The target is a bacterial PIN-like protein of the DUF5615 family.

Target sequence: MKFLIDECLSPDLVAIARRKGFYESTHITWLGLQSASDWTIVPRAVEDGYVIVTNNTTDFTSLVERETIHAGLVCLNIEPAHMSLNSQKCLFEYALEQLQGEEPINEVLDITLTDKGIRAVRYEWPSRS

Starting binder sequence: QEPELITEERAPPRADDVVVLPIRRRYRYRNGRRRTETTFYFRPADADDDDSLDEDDYSEYSLNENDYILPVFLEAARYFDRLFQ

All structures and outcomes described here are computed, and none has been measured in an experiment.

The first design combines R35K, F40P, Y41K and L63P. In the starting binder, R35 lies against the target's V121 and Y123, Y41 grazes K116, and L63 rests on H82. Binder F40 contacts target Y94 and I118 and shares a backbone hydrogen bond with the latter. The design scores far below the start, which remains the incumbent, and yields no reliable model of the complex. F40P is a plausible culprit, since proline lacks the amide hydrogen used in strand pairing.

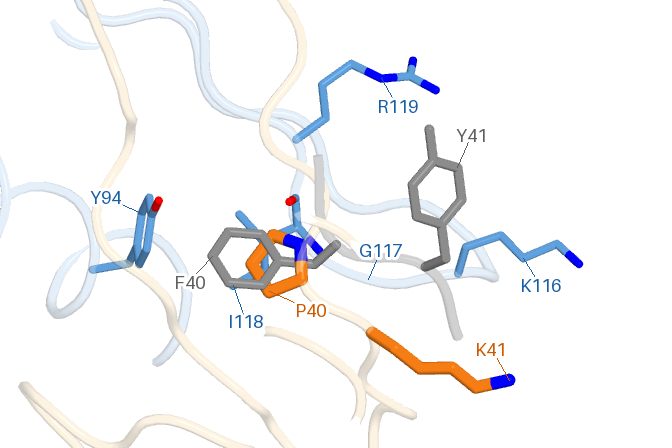
F40P and Y41K near target Y94, K116 and I118, with old side chains in gray, new ones in orange and target residues in blue. Each close-up shows one of several predicted models, with close polar atoms joined by dashes; the description keeps to bonds found in a majority of the models.

The second design pairs E37D with F40Q. Binder E37 forms a salt bridge with target R119 and touches V121, while F40 covers Y94 and I118. This design also scores far below the incumbent, and its placement is uncertain. Aspartate shortens the reach toward the arginine, and glutamine offers a polar amide to a greasy surface. Either could be responsible.

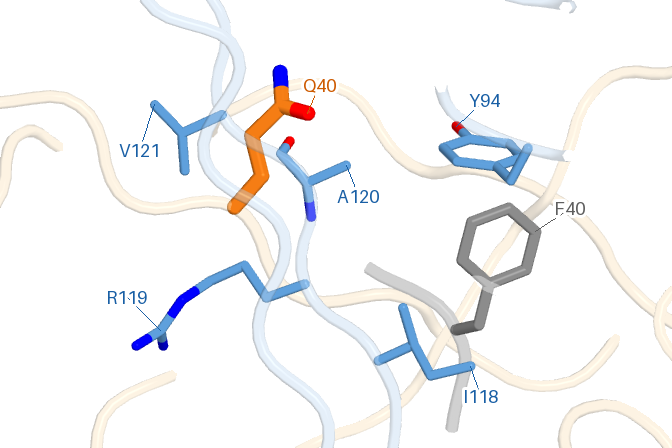
F40Q, superimposed on the earlier pose, with target Y94, I118 and A120.

Next come L63V and L70I. Binder L63 touches target H82, and L70, in the binder's second helix, nestles among N86, S87, C90 and L113. The result falls far below the incumbent, with no dependable pose. Both replacements are hydrophobic but branch at the beta carbon, so shape may matter here as much as greasiness.

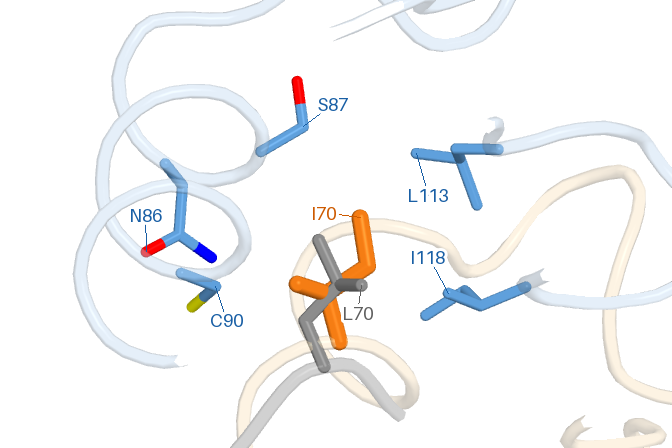
L70I among target N86, S87, C90 and L113.

Another design carries R33F, F40V, F42T and L63N. Binder R33 forms a salt bridge with target E124 and a hydrogen bond to the backbone of R128. F42 spreads over target L113 and D115 through I118, pairing with the K116 backbone, while F40 covers Y94 and I118 and L63 meets H82. The design scores far below the incumbent and cannot be placed with confidence. Losing both rings from the binder's edge strand probably strips away much nonpolar contact, although the other mutations may contribute.

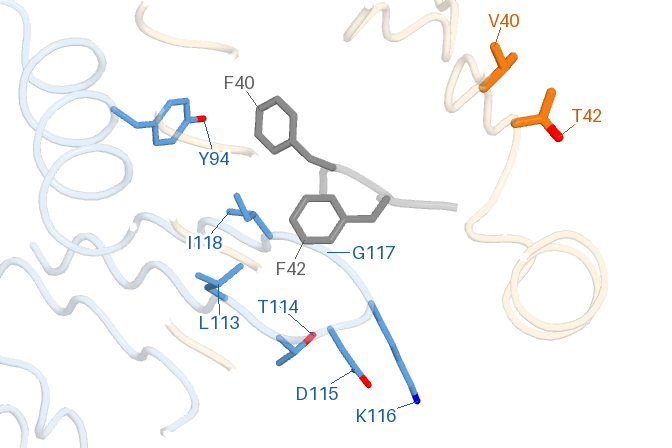
F42T and F40V, overlaid on the earlier pose, near target Y94, L113 and I118.

L74V and D81Q both alter the second helix. Binder L74 lies against target C90, E93 and Y94, and D81 hydrogen-bonds to Q98. The pair scores below the incumbent. Neither new residue holds a steady contact, and the pose shifts: binder D46 reaches target K116, but L70 leaves S87 and C90, and N66 loses its hydrogen bond to H82. The original side chains may help seat the helix.

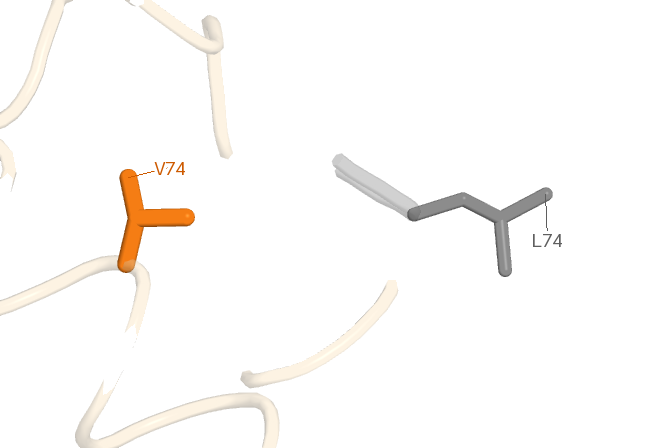
L74V, with the old binder overlaid on the new pose and no target residue near enough to draw.

L70E and P71W change neighboring positions. Binder L70 occupies the patch around target C90 and L113, whereas P71 only brushes C90. The design lands far below the incumbent, without a credible pose. Burying a carboxylate is generally costly, and a bulky tryptophan beside it may add crowding.

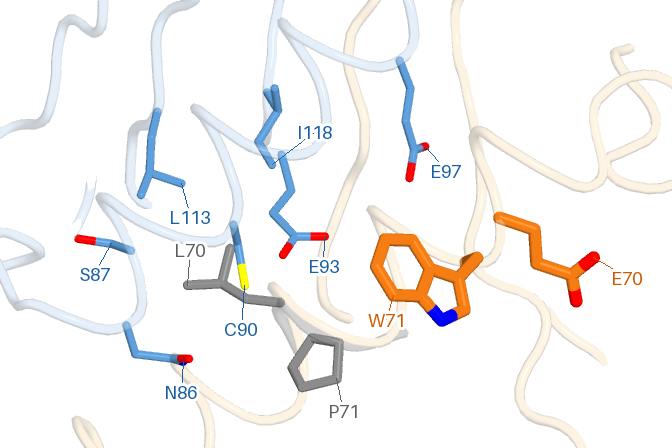
L70E and P71W, superimposed on the earlier pose, with target S87, C90, E93 and L113.

The next mutations are T39D and N66L. Binder T39 makes only glancing contact with target I118 and R119, and N66 rests against H82 and hydrogen-bonds to it. This design scores above the incumbent and replaces it, so both mutations carry forward. D39 forms a salt bridge with target R119, although binder E37 no longer packs against that residue. L66 gives up the hydrogen bond but touches both H82 and L113. Charge pairing and added nonpolar contact are both reasonable explanations, and their shares cannot be separated.

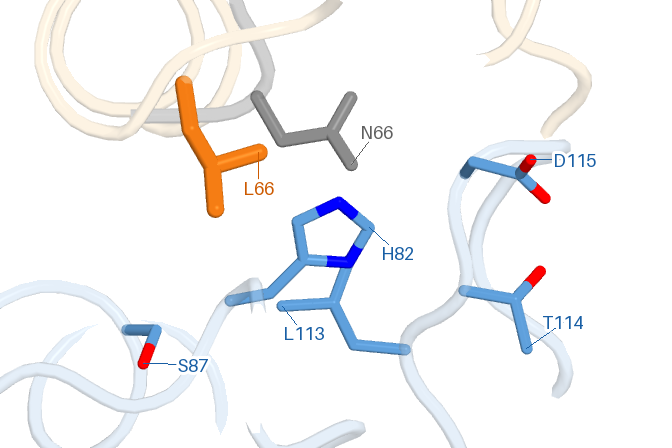
N66L beside target H82, S87 and L113.

T38W, F42I, L74V and D81L are then made together. Binder T38 and F42 pair with the target backbone at A120 and K116, and F42 also covers L113 and I118. On the helix, L74 meets target C90 and Y94, and D81 bonds to Q98. The design scores far below the incumbent, and no trustworthy complex emerges. Disturbing the strand and helix at once may leave neither able to anchor the binder.

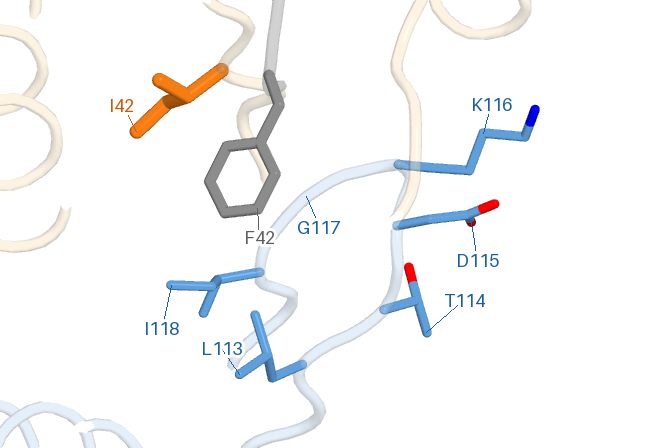
F42I, overlaid on the earlier pose, near target L113, K116 and I118.

The following design introduces S62E and L70M. Binder S62 has no lasting contact, and L70 now touches target N86, S87 and C90. It scores about level with the incumbent, which is retained. E62 also stays clear of the target. M70 contacts S87, C90, L91 and L113, while binder L66 loses L113. Flexible methionine seems to fit here, redistributing contact without a net gain.

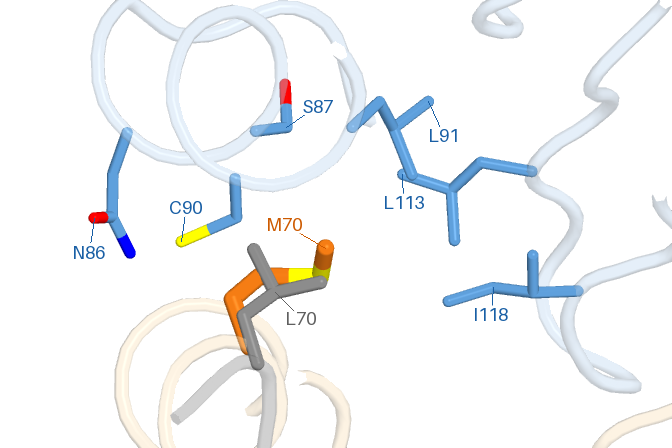
L70M among target S87, C90, L91 and L113.

D51G, Y58W, L63I and A77S form the next set. Binder D51 has no consistent partner, Y58 skims target D115 and K116, L63 rests on H82, and A77 lies against Y94. The design scores above the incumbent and takes its place, with all four mutations kept. G51 and W58 make no steady contact, I63 only grazes H82 and D115, and S77 stays on Y94. A hydrogen bond from binder R25 to target Q98 disappears. These contacts do not explain the improvement.

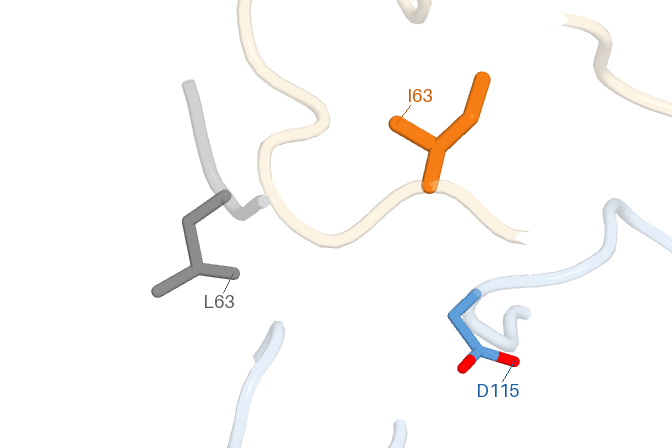
L63I near target D115, with the old binder overlaid on the new pose.

The next design contains R33Q, F42L, F73L and L74F. Binder R33 lies along target E124 and S127, F42 covers L113 and K116 through I118, F73 spans Y94 and I118, and L74 meets C90, E93 and Y94. It scores far below the incumbent. Q33 hydrogen-bonds to the target backbone at P126 and R128, and binder R34 gains backbone bonds to E124. However, L42 loses L113 and I118, L73 loses Y94, and F74 trades C90 for E97. Extra hydrogen bonds at the edge apparently cannot offset poorer packing at the center.

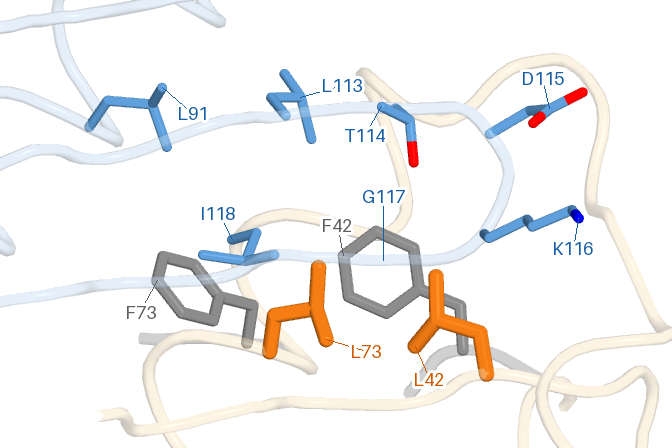
F42L and F73L near target L91, L113 and I118.

D39L, Y41I, L70V and R78E follow. Binder D39 pairs with target R119, Y41 brushes K116, L70 touches S87, C90 and L113, and R78 forms salt bridges with E93 and E97. The combination scores below the incumbent. L39 touches R119 without a salt bridge, I41 remains marginal, V70 keeps only C90, and E78 brings negative charge close to E97. Lost charge pairing and a less well filled patch probably both count against it.

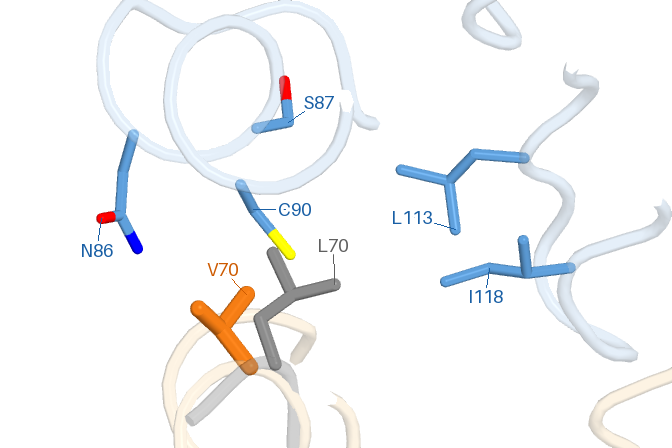
L70V with target S87, C90 and L113.

L70M returns, now with E75A. Binder L70 contacts target S87, C90 and L113, while E75 has no steady partner. This design scores below the incumbent. A75 makes no lasting contact, and M70 lies against C90, L91 and I118. Binder L66 again loses L113, and R24 approaches the like-charged target R119, although R33 gains a salt bridge with E124. Methionine scored level earlier, so the drop may reflect E75A or the changed background.

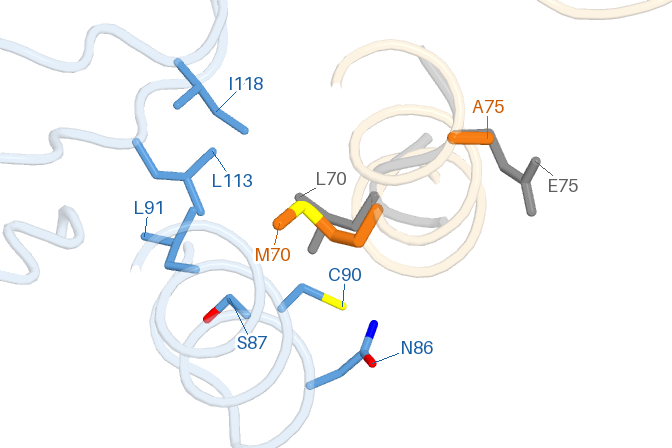
L70M near target C90, L91 and I118.

R34G and F42Y lie at opposite ends of the edge strand. Binder R34 forms a salt bridge with target E124, and F42 covers L113 and K116 through I118 while bonding to the K116 backbone. The pair scores below the incumbent. G34 barely reaches the target, and Y42 keeps G117 and I118 but loses L113 and the backbone bond. The added hydroxyl may displace the ring, while glycine removes a charge pair and may loosen the strand.

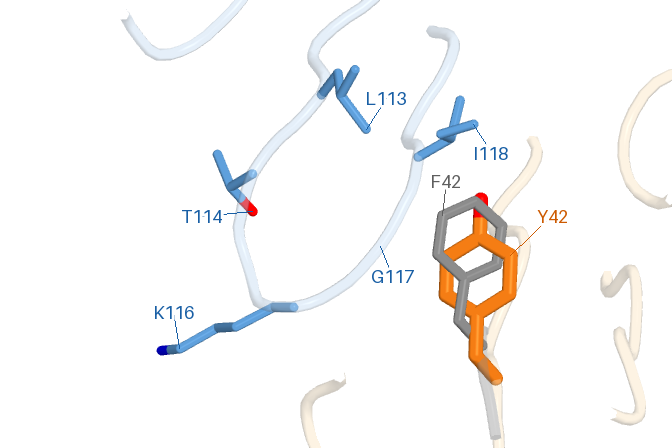
F42Y beside target L113, K116, G117 and I118.

Next are R35Y and D81L. Binder R35 lies over target V121 and Y123, close to the like-charged R119, and D81 hydrogen-bonds to Q98. The design falls far below the incumbent. Y35 retains only V121, L81 merely skims E97 and Q100, and binder F40 no longer packs against I118. Any relief of charge repulsion seems outweighed by the lost packing and hydrogen bond.

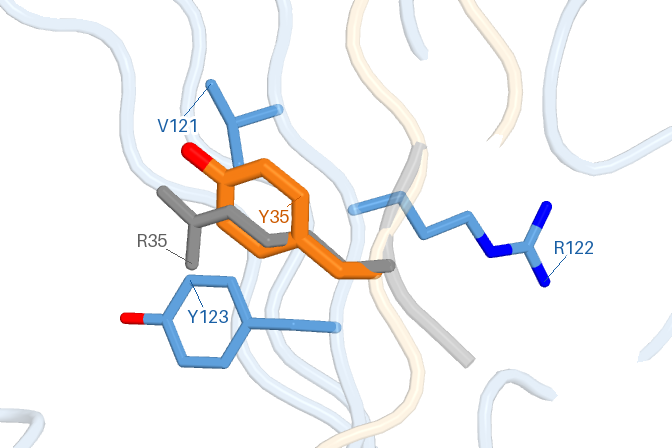
R35Y with target V121, R122 and Y123.

I63V and L70A each shorten a side chain. Binder I63 lightly touches target H82 and D115, and L70 sits among S87, C90 and L113. The result scores far below the incumbent. V63 has no steady contact, A70 reaches only C90, and binder L66 loses H82. Binder F73 picks up C90, but alanine probably leaves too much of the patch unfilled.

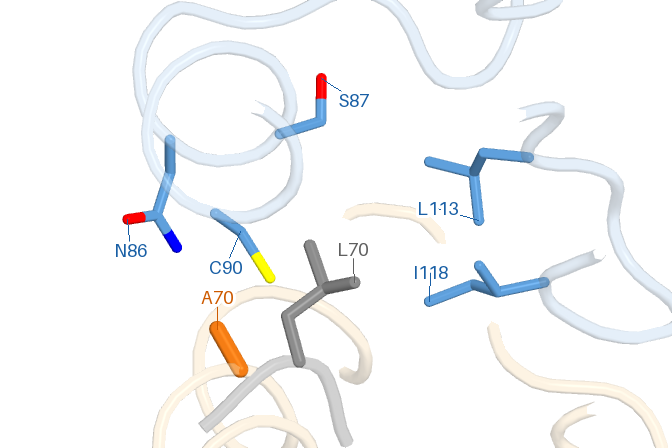
L70A with target S87, C90 and L113.

D39E, F40H, F73Y and D81K make up another design. Binder D39 pairs with target R119, F40 and F73 both cover Y94 and I118, and D81 bonds to Q98. It scores far below the incumbent and has no reliable pose. Both new rings bring polar atoms to a nonpolar cluster, a likely cost, though D39E and D81K may also contribute.

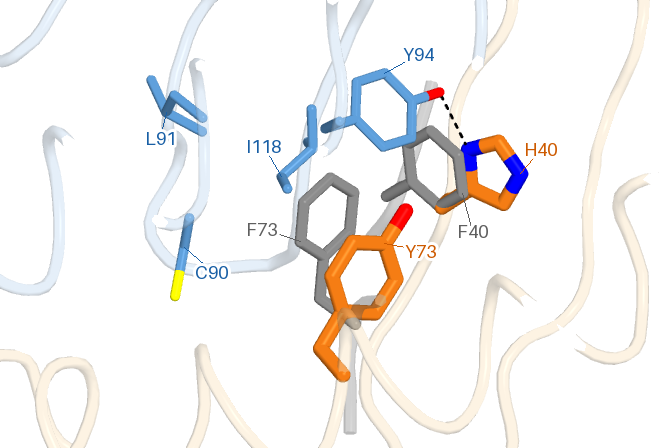
F40H and F73Y near target L91, Y94 and I118.

The best design overall is the incumbent carrying T39D, D51G, Y58W, L63I, N66L and A77S. It scores far above the start, and its interface is predicted with confidence.

Final binder sequence: QEPELITEERAPPRADDVVVLPIRRRYRYRNGRRRTETDFYFRPADADDDGSLDEDDWSEYSINELDYILPVFLEASRYFDRLFQ

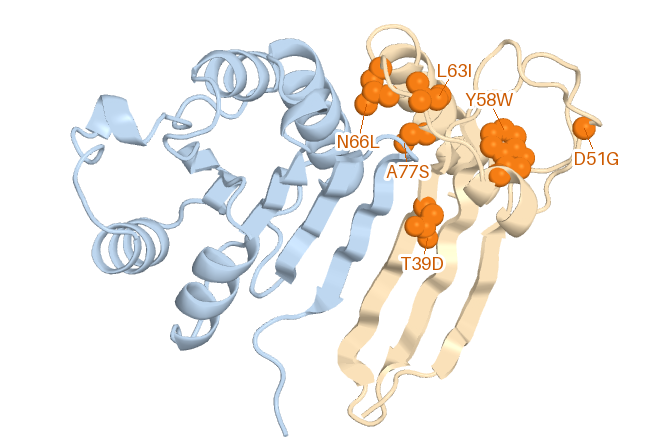
The final complex, with the target in pale blue, the binder in pale orange and side chains that differ from the start as orange spheres.

The predictions favor a binder that pairs a strand with the target's edge and lays a helix alongside. Binder positions 36, 38 and 40 bond to the backbones of target R122, A120 and I118, and position 42 to that of K116. Phenylalanines at binder positions 40, 42 and 73 cover the nonpolar surface of target Y94, L113 and I118. Leucines at 66, 70 and 74 extend the cover to H82, S87 and C90, with a small residue at 77 against Y94.

Around this core, the models favor complementary polar groups: acidic binder residues at 37 and 39 for target R119, arginine at 34 for E124, arginine at 78 for E93 and E97, and aspartate at 81 for Q98. Binder R35 supplies packing against target V121 and Y123.

The predictions disfavor proline in the paired strand, smaller or more polar replacements for the three phenylalanines, short, beta-branched or charged residues at binder position 70, and an acid facing target E97. Because every design changes several residues, these preferences are inferred from combinations, and the role of any single mutation remains uncertain.